Fitting an Antibody to a Charged and Aromatic Site on a DUF433 Protein

A surface that mixes charges with aromatic rings poses a chemical problem: a binder must cover the rings without stripping water from charges that it cannot pair. One such site lies on a bacterial DUF433 domain-containing protein, the target of the antibody Fv examined here. All structures and binding effects are computed predictions, with no experimental measurement behind them.

The target sequence is MDRIAVDSQIHFGKPCIAGTRITVHSVLQLLTEGLSFEEIIRDYYPDIQVEDIRACLRYAMALVTAEDIHLASA

The starting heavy and light chains are VH: QVQLKQSGPGLVQPSQSLSITCTVSGFPLRASDIHWVRQSPGKGLEWLGVIDSDDDTLYNTPFTSRLSINKDNSKSQVFFKMNSLQSNDTAIYYCARDELGYDRQLGYWGQGTLVTVSA VL: DILLTQSPVILSVSPGERVSFSCRASQSISNKLHWYQQRTNGSPRLLIKYASTSVDGIPSRFSGSGSGTDFTLSINSVESEDIADYYCQQSYRERLTFGAGTKLELK

Structure prediction before any mutation:
């Protein structure tokens, strides 16, 4: 089930949870800050489901799988 | 409870800059989008711009050259700055939060900051 | 930009009457139309979202209808606390726009 959408007229064209303006990046950022799925839903995005958070992770995994990541020198 | 409290000046001289701070509570700023809207007798409610959870901004076209919106998530503060004010910039300026996870409908508003640009 | 045209500019009614506010969009915006009330010296207050969905805490006498380009806000029995300006706003595009407003006043 496709839970991630990209629409040029929704949140500047960023990947979002389908039917919302919640970006994949925002969800991933909360996870990197140490929040659990339950904390993200309870405290930040009460109208999404655990499977939406998993879809954000699958989206990022698909990008990693499709491309080599090249570290740029600072 | 969700609150947006605005600081700011009343009177601004022509060609000066306007700075307003919107301090939020009752919700996490870092996962929120904050909009700025002004209201004047001549133009009614006018959307000025938004800053999103990723610090990306979109400004309404007439304001792109003189508007800057920034935030500090650790202080729960959003900073509005507009340069080169003229008399037709006299208005009440609001910060507002859109509803989390839905379209941009502005469910929570600050109290407003009256800005008067002297003639 | 998407233009929202509100009519009429002023509605004068007696308490207890039904009143309707019109908002017309310059292009189809699906149901992405929201209604606000603003009392004198107050901030805007969201009443109706997605054309017809009531916001929690809003009196049931307020209702909204429409889709596409033509939208209506209705108060089925006006009360004195309903004296305010009413605005529509679209969220179909990232650059938000508001209608010019309709003033509701008592005769």
């Amino acid at each position: 089930m496709d839970r991630i959408a990209v629409d040029s007229q929704i949140h500047f064209g960023k990947p979002c949870i389908a039917g919302t303006r919640i970006t994949v990046h925002s969800v991933l950022q909360l996870l990197t800050e140490g929040l659990s799925f339950e904390e993200i839903i309870r405290d930040y995005y009460p109208d999404i489901q655990v499977e939406d958070i998993r879809a954000c992770l699958r989206y990022a995994m698909a990008l990693v799988t499709a491309e080599d990541i090249h570290l740029a020198s600072a | 409870q969700v609150q947006l409290k605005q600081s700011g000046p009343g009177l601004v001289q022509p060609s000066q800059s306007l700075s307003i701070t919107c301090t939020v509570s009752g919700f996490p700023l870092r996962a929120s989008d904050i909009h700025w809207v002004r209201q004047s007798p001549g133009k009614g409610l006018e959307w000025l711009g938004v800053i999103d959870s990723d610090d990306d901004t979109l400004y309404n076209t007439p304001f792109t050259s003189r508007l800057s919106i920034n935030k500090d998530n650790s202080k729960s503060q959003v900073f509005f700055k507009m340069n080169s004010l003229q008399s037709n910039d006299t208005a009440i300026y609001y910060c507002a939060r859109d509803e989390l996870g839905y379209d941009r409908q502005l469910g929570y508003w600050g109290q407003g900051t009256l800005v008067t640009v002297s003639a | 930009d998407i233009l929202l045209t509100q009519s009429p500019v002023i509605l004068s009614v007696s308490p207890g009457e039904r009143v309707s506010f019109s908002c017309r969009a310059s292009q189809s915006i699906s149901n992405k139309l929201h209604w606000y009330q603003q009392r004198t010296n107050g901030s805007p207050r969201l009443l109706i979202k997605y054309a017809s969905t009531s916001v929690d805490g809003i009196p049931s006498r307020f209702s909204g209808s429409g889709s596409g380009t033509d939208f209506t806000l209705s108060i089925n029995s006006v009360e004195s606390e309903d004296i305010a300006d009413y605005y529509c706003q679209q969220s179909y595009r990232e650059r938000l726009t508001f209608g010019a407003g309709t003033k509701l006043e008592l005769k």

Numbering runs sequentially along each chain. The target presents H11, F12, K14, R21 and Y45 on loops, and H25, E33 and Y44 on helices. Each step is compared with the parent sequence, the best design so far.

The first step is light E94D, in CDR-L3. The glutamate packs against target H11 and F12, hydrogen bonds to their backbone and forms a salt bridge with target R21. The variant is predicted to keep the affinity of the parent sequence, which stays unchanged. The shorter aspartate gives up the packing but preserves the polar interactions, suggesting that the carboxylate matters more than its reach.

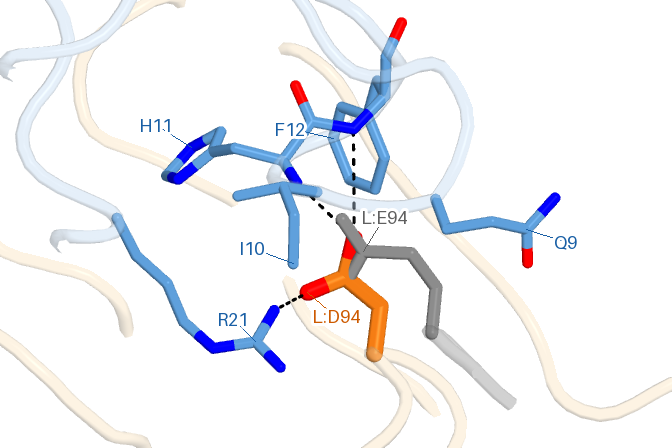
Light E94D beside target H11, F12 and R21, with the old side chain gray, the new one orange and target residues blue. Throughout, dashed lines are the polar contacts of just the one model drawn; only those that persist from model to model count as bonds in the text.

The next step pairs light E94V, at that same glutamate, with heavy P28N, at a CDR-H1 proline resting on target Y44. The variant is predicted to show weaker binding than the parent sequence and is set aside. No reliable pose emerges. Valine cannot reproduce the carboxylate's bonds, but either mutation could be responsible.

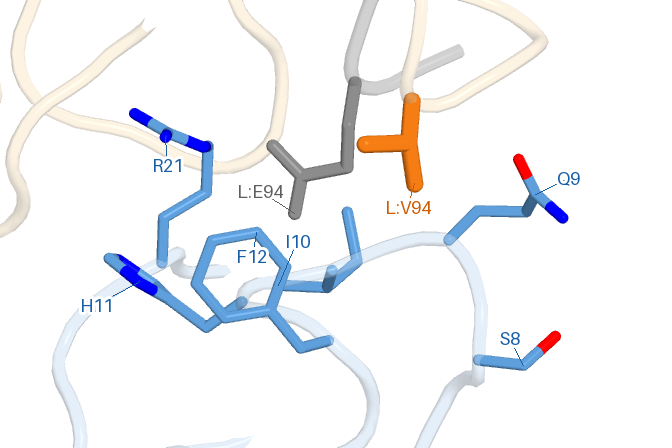
Light E94V with target H11, F12 and R21.

Light Y92F removes the hydroxyl from a tyrosine that only grazes target Q9. Computationally, the variant binds comparably to the parent sequence, which is retained. Phenylalanine makes the same marginal contact, so the hydroxyl appears dispensable.

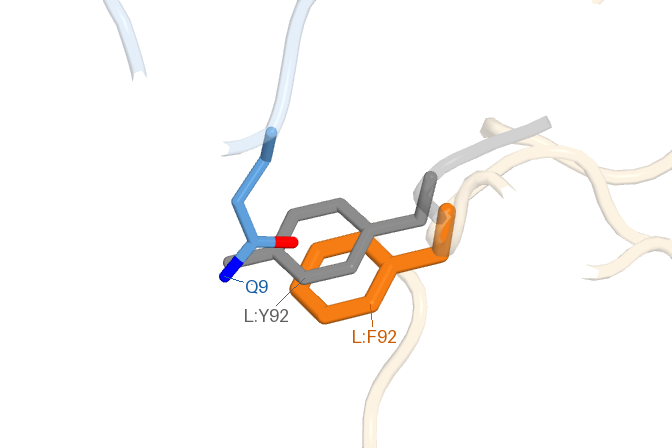
Light Y92F near target Q9.

Heavy L58Y replaces a CDR-H2 leucine that lies against target F12. With this mutation, the antibody is expected to bind much more strongly, and it becomes the parent sequence. Tyrosine still contacts F12, and heavy D54 now also packs against target T23. A broad ring probably suits the phenylalanine better than a branched aliphatic chain does.

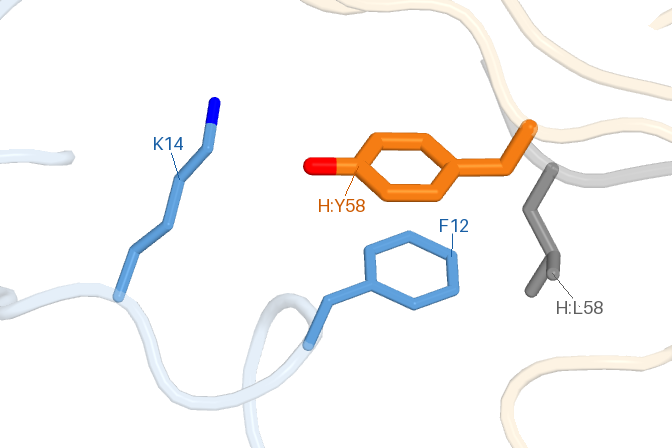
Heavy L58Y with target F12 and K14.

Heavy D103S neutralizes a CDR-H3 aspartate at the fringe of target R21. The prediction is reduced binding, and the mutation is dropped. Serine remains peripheral, while heavy D33 gains a salt bridge with R21. The contacts do not explain the loss, although an acid can attract arginine without touching it closely.

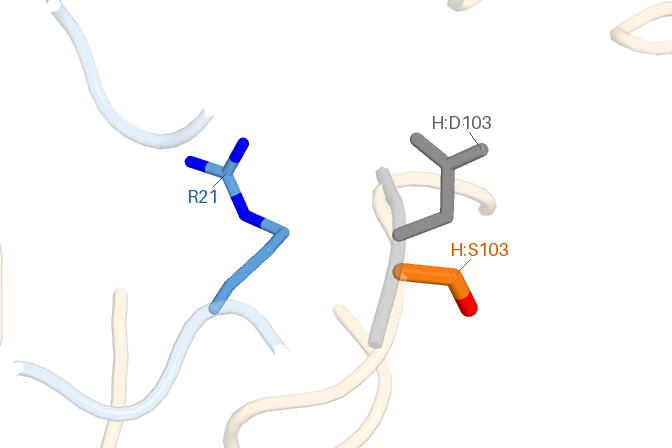
Heavy D103S near target R21.

Heavy D33E and G101H come together. The CDR-H1 aspartate scarcely reaches target H11 and R21, while the CDR-H3 glycine makes a backbone-to-backbone hydrogen bond with R21. The pair is a predicted improvement, and both enter the parent sequence. Glutamate packs against H11 and forms a salt bridge with R21. Histidine keeps the backbone bond and adds packing on target I22 and Y45. Both plausibly fill unused space, though their contributions cannot be separated.

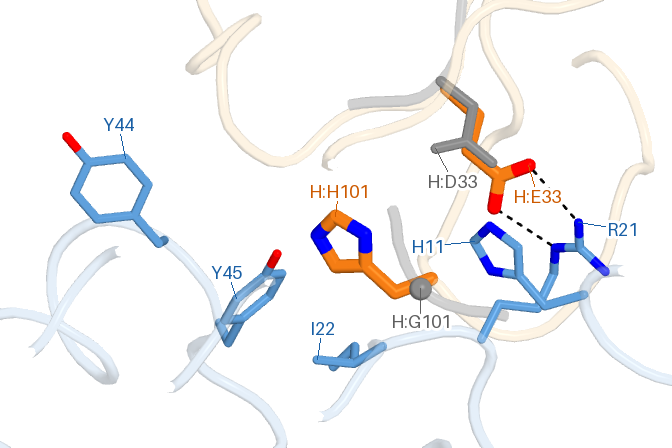
Heavy G101H and D33E among target H11, R21, I22 and Y45.

The following step combines heavy P28T, Y58F and L100P. P28 rests on target Y44, Y58 rests on target F12, and L100 has no lasting target contact. The variant is predicted to lose much affinity and is rejected. Threonine and phenylalanine keep the same partners, and the new proline gains none, so the contacts offer no explanation. Moving prolines may disturb the loops, or the tyrosine hydroxyl may matter.

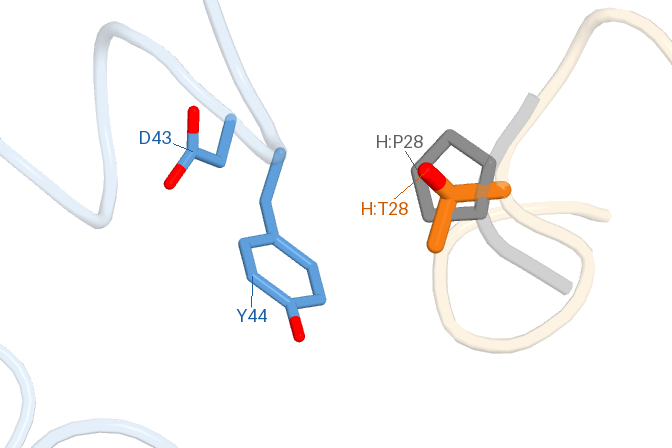
Heavy P28T beside target D43 and Y44.

Heavy D54Y alters a well-connected CDR-H2 residue. The aspartate pairs with target K14, packs and hydrogen bonds with T23 and H25, and bonds to the backbone of S26. The variant is expected to show far weaker binding, so aspartate stays. The complex cannot be modelled with confidence. A bulky, neutral ring is probably unable to serve this cluster of polar groups as a compact carboxylate does.

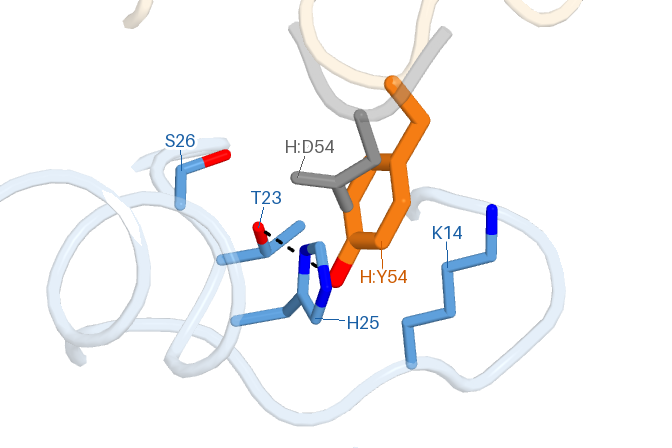
Heavy D54Y with target K14, T23, H25 and S26.

Heavy E33Y and H101I replace, respectively, a partner of target H11 and R21, and the histidine that bonds to the R21 backbone and covers target I22 and Y45. Computationally, the variant compares very unfavorably and is discarded. Tyrosine hydrogen bonds to H11 and the R21 backbone but lacks the charge. Isoleucine contacts target T20, I22 and D47, losing Y45 and the backbone bond. Heavy D98 takes up a salt bridge with R21 as light E94 loses its own, and heavy V50 leaves target F12. The new contacts apparently cannot repay this rearrangement.

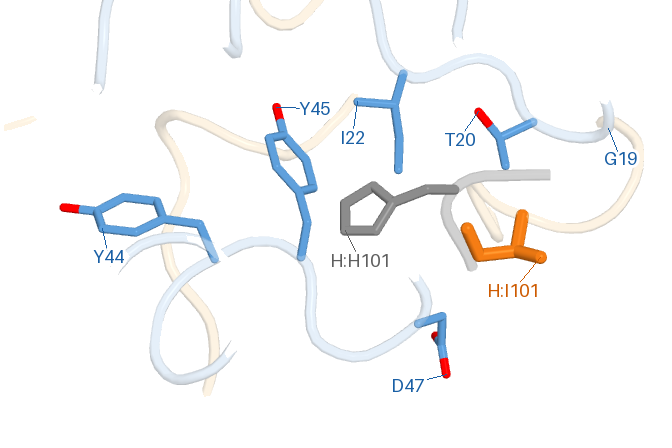
Heavy H101I among target T20, I22, Y45 and D47.

Heavy H101I is then applied to the same histidine alongside heavy D56W, which replaces an aspartate packed and salt-bridged against target K14. The antibody is expected to bind much less strongly, and neither mutation is kept. Tryptophan only brushes K14. Isoleucine retains I22 and the backbone bond but again misses Y45. Heavy E33 gains a hydrogen bond to target H11, while heavy V50 and light E94 lose their packing and backbone bond, respectively, with target F12. The lost salt bridge and ring contact are both plausible causes.

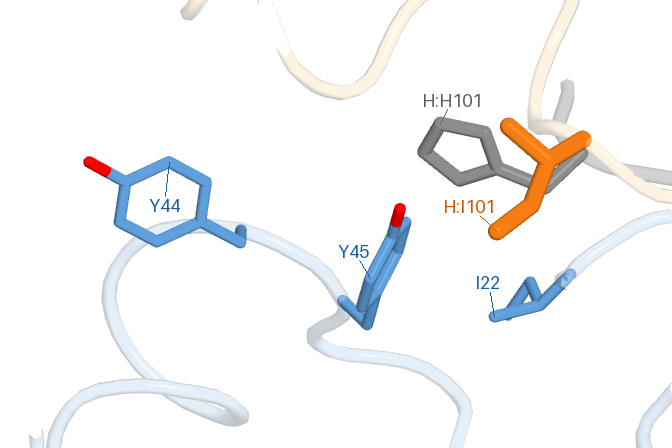
Heavy H101I with target I22, Y44 and Y45.

Heavy Y102V shrinks a CDR-H3 tyrosine that packs against target T20 and hydrogen bonds to target D47. The prediction is enhanced binding, and valine joins the parent sequence. It gives up both contacts and merely skims target R21, so the contacts do not account for the gain. Perhaps the ring costs more to accommodate than its interactions return.

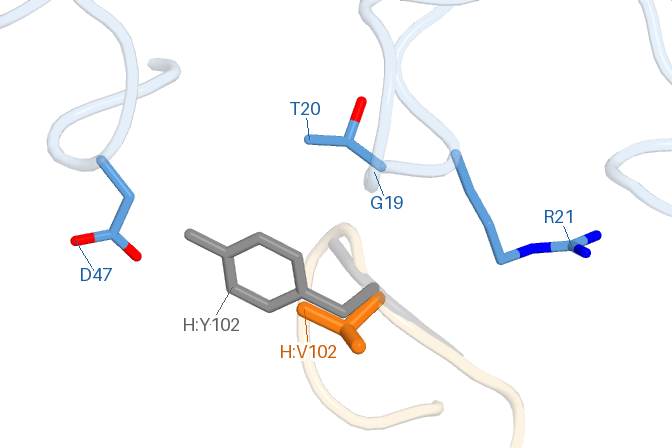
Heavy Y102V near target T20, R21 and D47.

Heavy L100D, heavy V102K and light R95Y follow. Apart from the valine's slight contact with target R21, none of the old residues steadily engages the target. The combination is a predicted improvement and becomes the parent sequence. Light Y95 packs against target F12, which heavy V50 no longer does. Heavy K102 grazes target G19, T20 and R21, and heavy D100 makes no stable contact. Another ring beside F12 is an appealing explanation, but no variant isolates it.

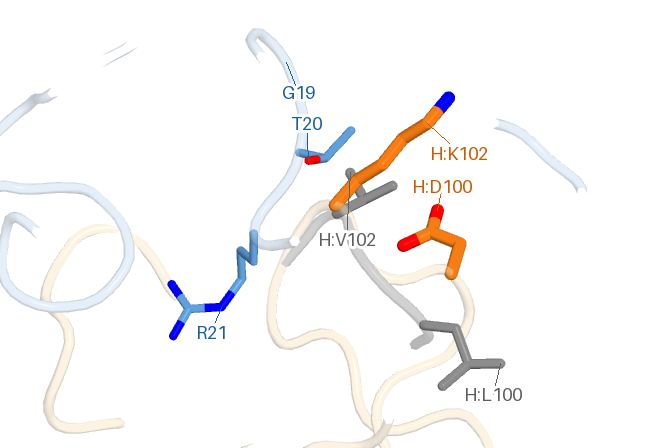
Heavy V102K and L100D near target G19, T20 and R21.

Heavy R30W, heavy D103R and light E94L each change a charged residue. R30 packs against target Q29, L30 and Y44 and pairs with target E33. D103 borders target R21, and E94 engages target H11, F12 and R21. The variant is predicted to lose a great deal of affinity and is rejected. It has no dependable pose. Removing salt bridges and adding positive charge near R21 could each contribute.

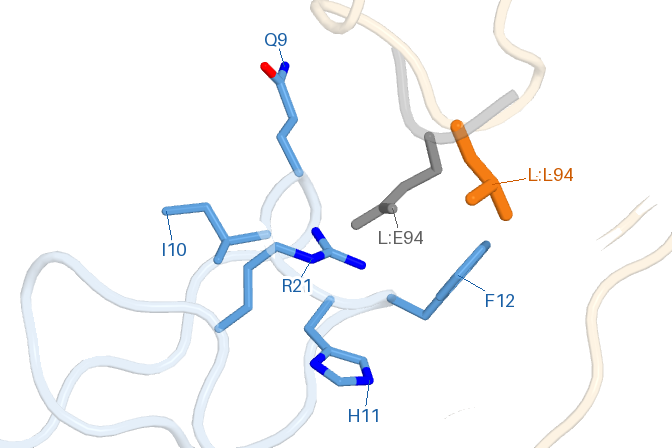
Light E94L laid onto the earlier design's pose, with target H11, F12 and R21.

Another step combines heavy P28Y, heavy R104Q and light E94Y. The proline contacts target Y44, the arginine lies against the like charge of target R21, and the glutamate holds target H11, F12 and R21. The variant is predicted to show far weaker binding and is not adopted. Heavy Y28 adds target D43, heavy Q104 hydrogen bonds to R21, and heavy E33 bonds to H11. Light Y94 packs on target Q9 and F12 and hydrogen bonds with Q9, H11 and R21. These neutral bonds may be poor substitutes for its salt bridge, though the other mutations could share the cost.

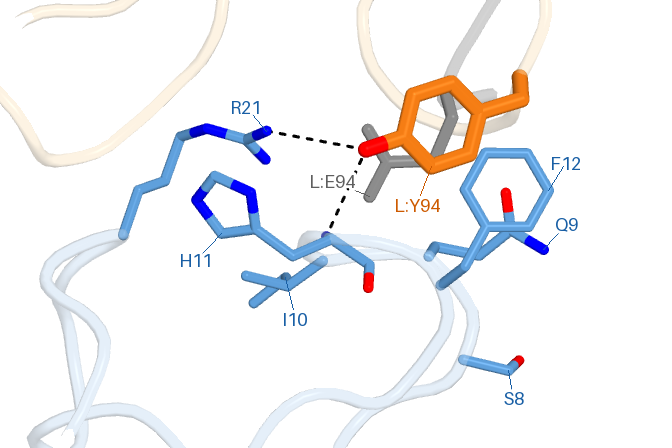
Light E94Y among target Q9, H11, F12 and R21.

Heavy D103Y places a ring where the aspartate skirts target R21. Computationally, the variant binds less favorably, and the parent sequence stands. Tyrosine remains marginal, and light E94 loses its bond to the backbone of target F12. Since serine also falls short, the aspartate probably contributes through charge or loop shape.

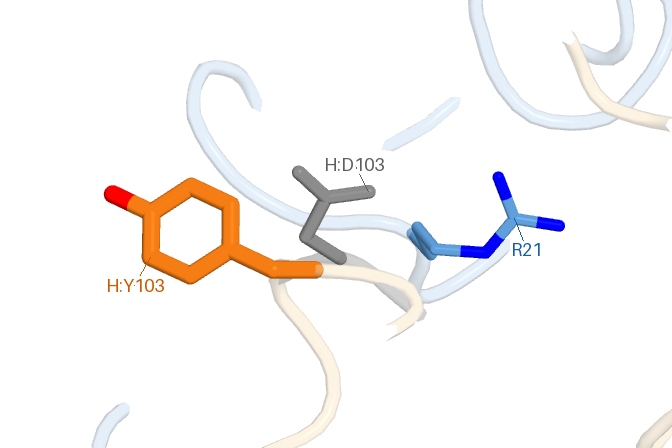
Heavy D103Y near target R21.

Heavy E33D, D54S and R104D come next. E33 packs on target H11 and R21 and pairs with the latter, D54 links target K14, T23, H25 and S26, and R104 lies against R21. The antibody is expected to bind much less strongly, and the mutations are discarded. D104 gains a salt bridge with R21, but D33 loses one and S54 retains only H25. The weakened polar networks probably outweigh the relief of charge repulsion.

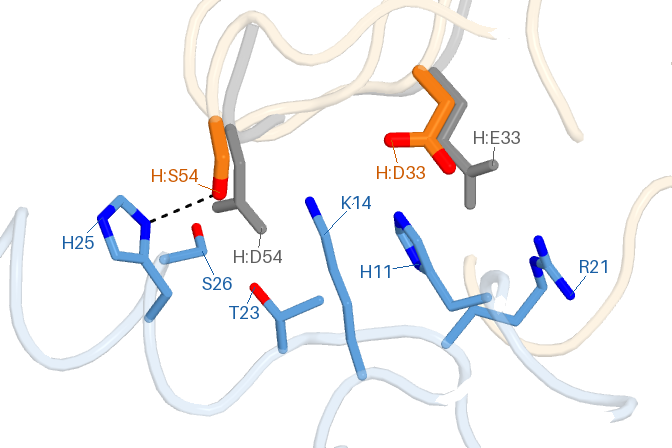
Heavy D54S and E33D with target H11, K14, R21, T23, H25 and S26.

The best design overall carries heavy D33E, L58Y, L100D, G101H and Y102K with light R95Y. Its interface is modelled confidently, and its predicted binding is far better than that of the starting antibody.

Its sequence is VH: QVQLKQSGPGLVQPSQSLSITCTVSGFPLRASEIHWVRQSPGKGLEWLGVIDSDDDTYYNTPFTSRLSINKDNSKSQVFFKMNSLQSNDTAIYYCARDEDHKDRQLGYWGQGTLVTVSA VL: DILLTQSPVILSVSPGERVSFSCRASQSISNKLHWYQQRTNGSPRLLIKYASTSVDGIPSRFSGSGSGTDFTLSINSVESEDIADYYCQQSYREYLTFGAGTKLELK

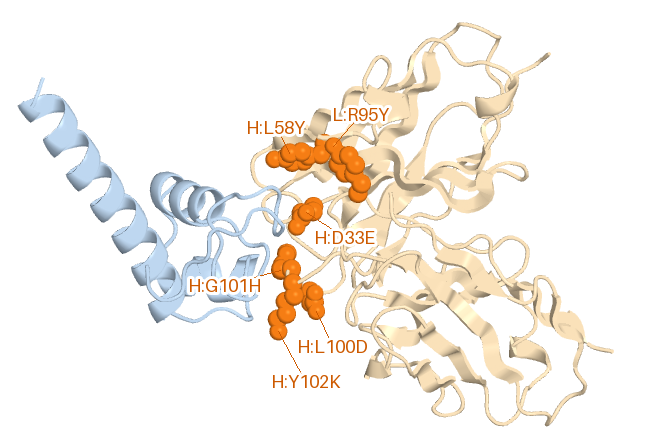
The final complex, with the target pale blue, the binder pale orange and side chains that differ from the start as orange spheres.

For this target, the predictions favor carboxylates facing the basic residues: heavy D52, D54 and D56 around target K14, and heavy E33 and light E94 at target R21, with aspartate tolerated at light 94. They also favor rings on exposed hydrophobic surface, with heavy Y58 and light Y95 against target F12 and heavy H101 against target I22 and Y45. Heavy P28, R30 and A31 cover target Y44, with R30 also pairing with target E33.

The predictions disfavor replacing heavy D54 with bulk or neutralizing heavy D103, and they prefer valine to tyrosine at heavy 102. Combinations that exchange salt bridges for hydrophobic side chains, or introduce isoleucine at heavy 101 or proline at heavy 100, also fare poorly, although individual effects remain unresolved. The favored binder adds aromatic packing while keeping its charged partners in place.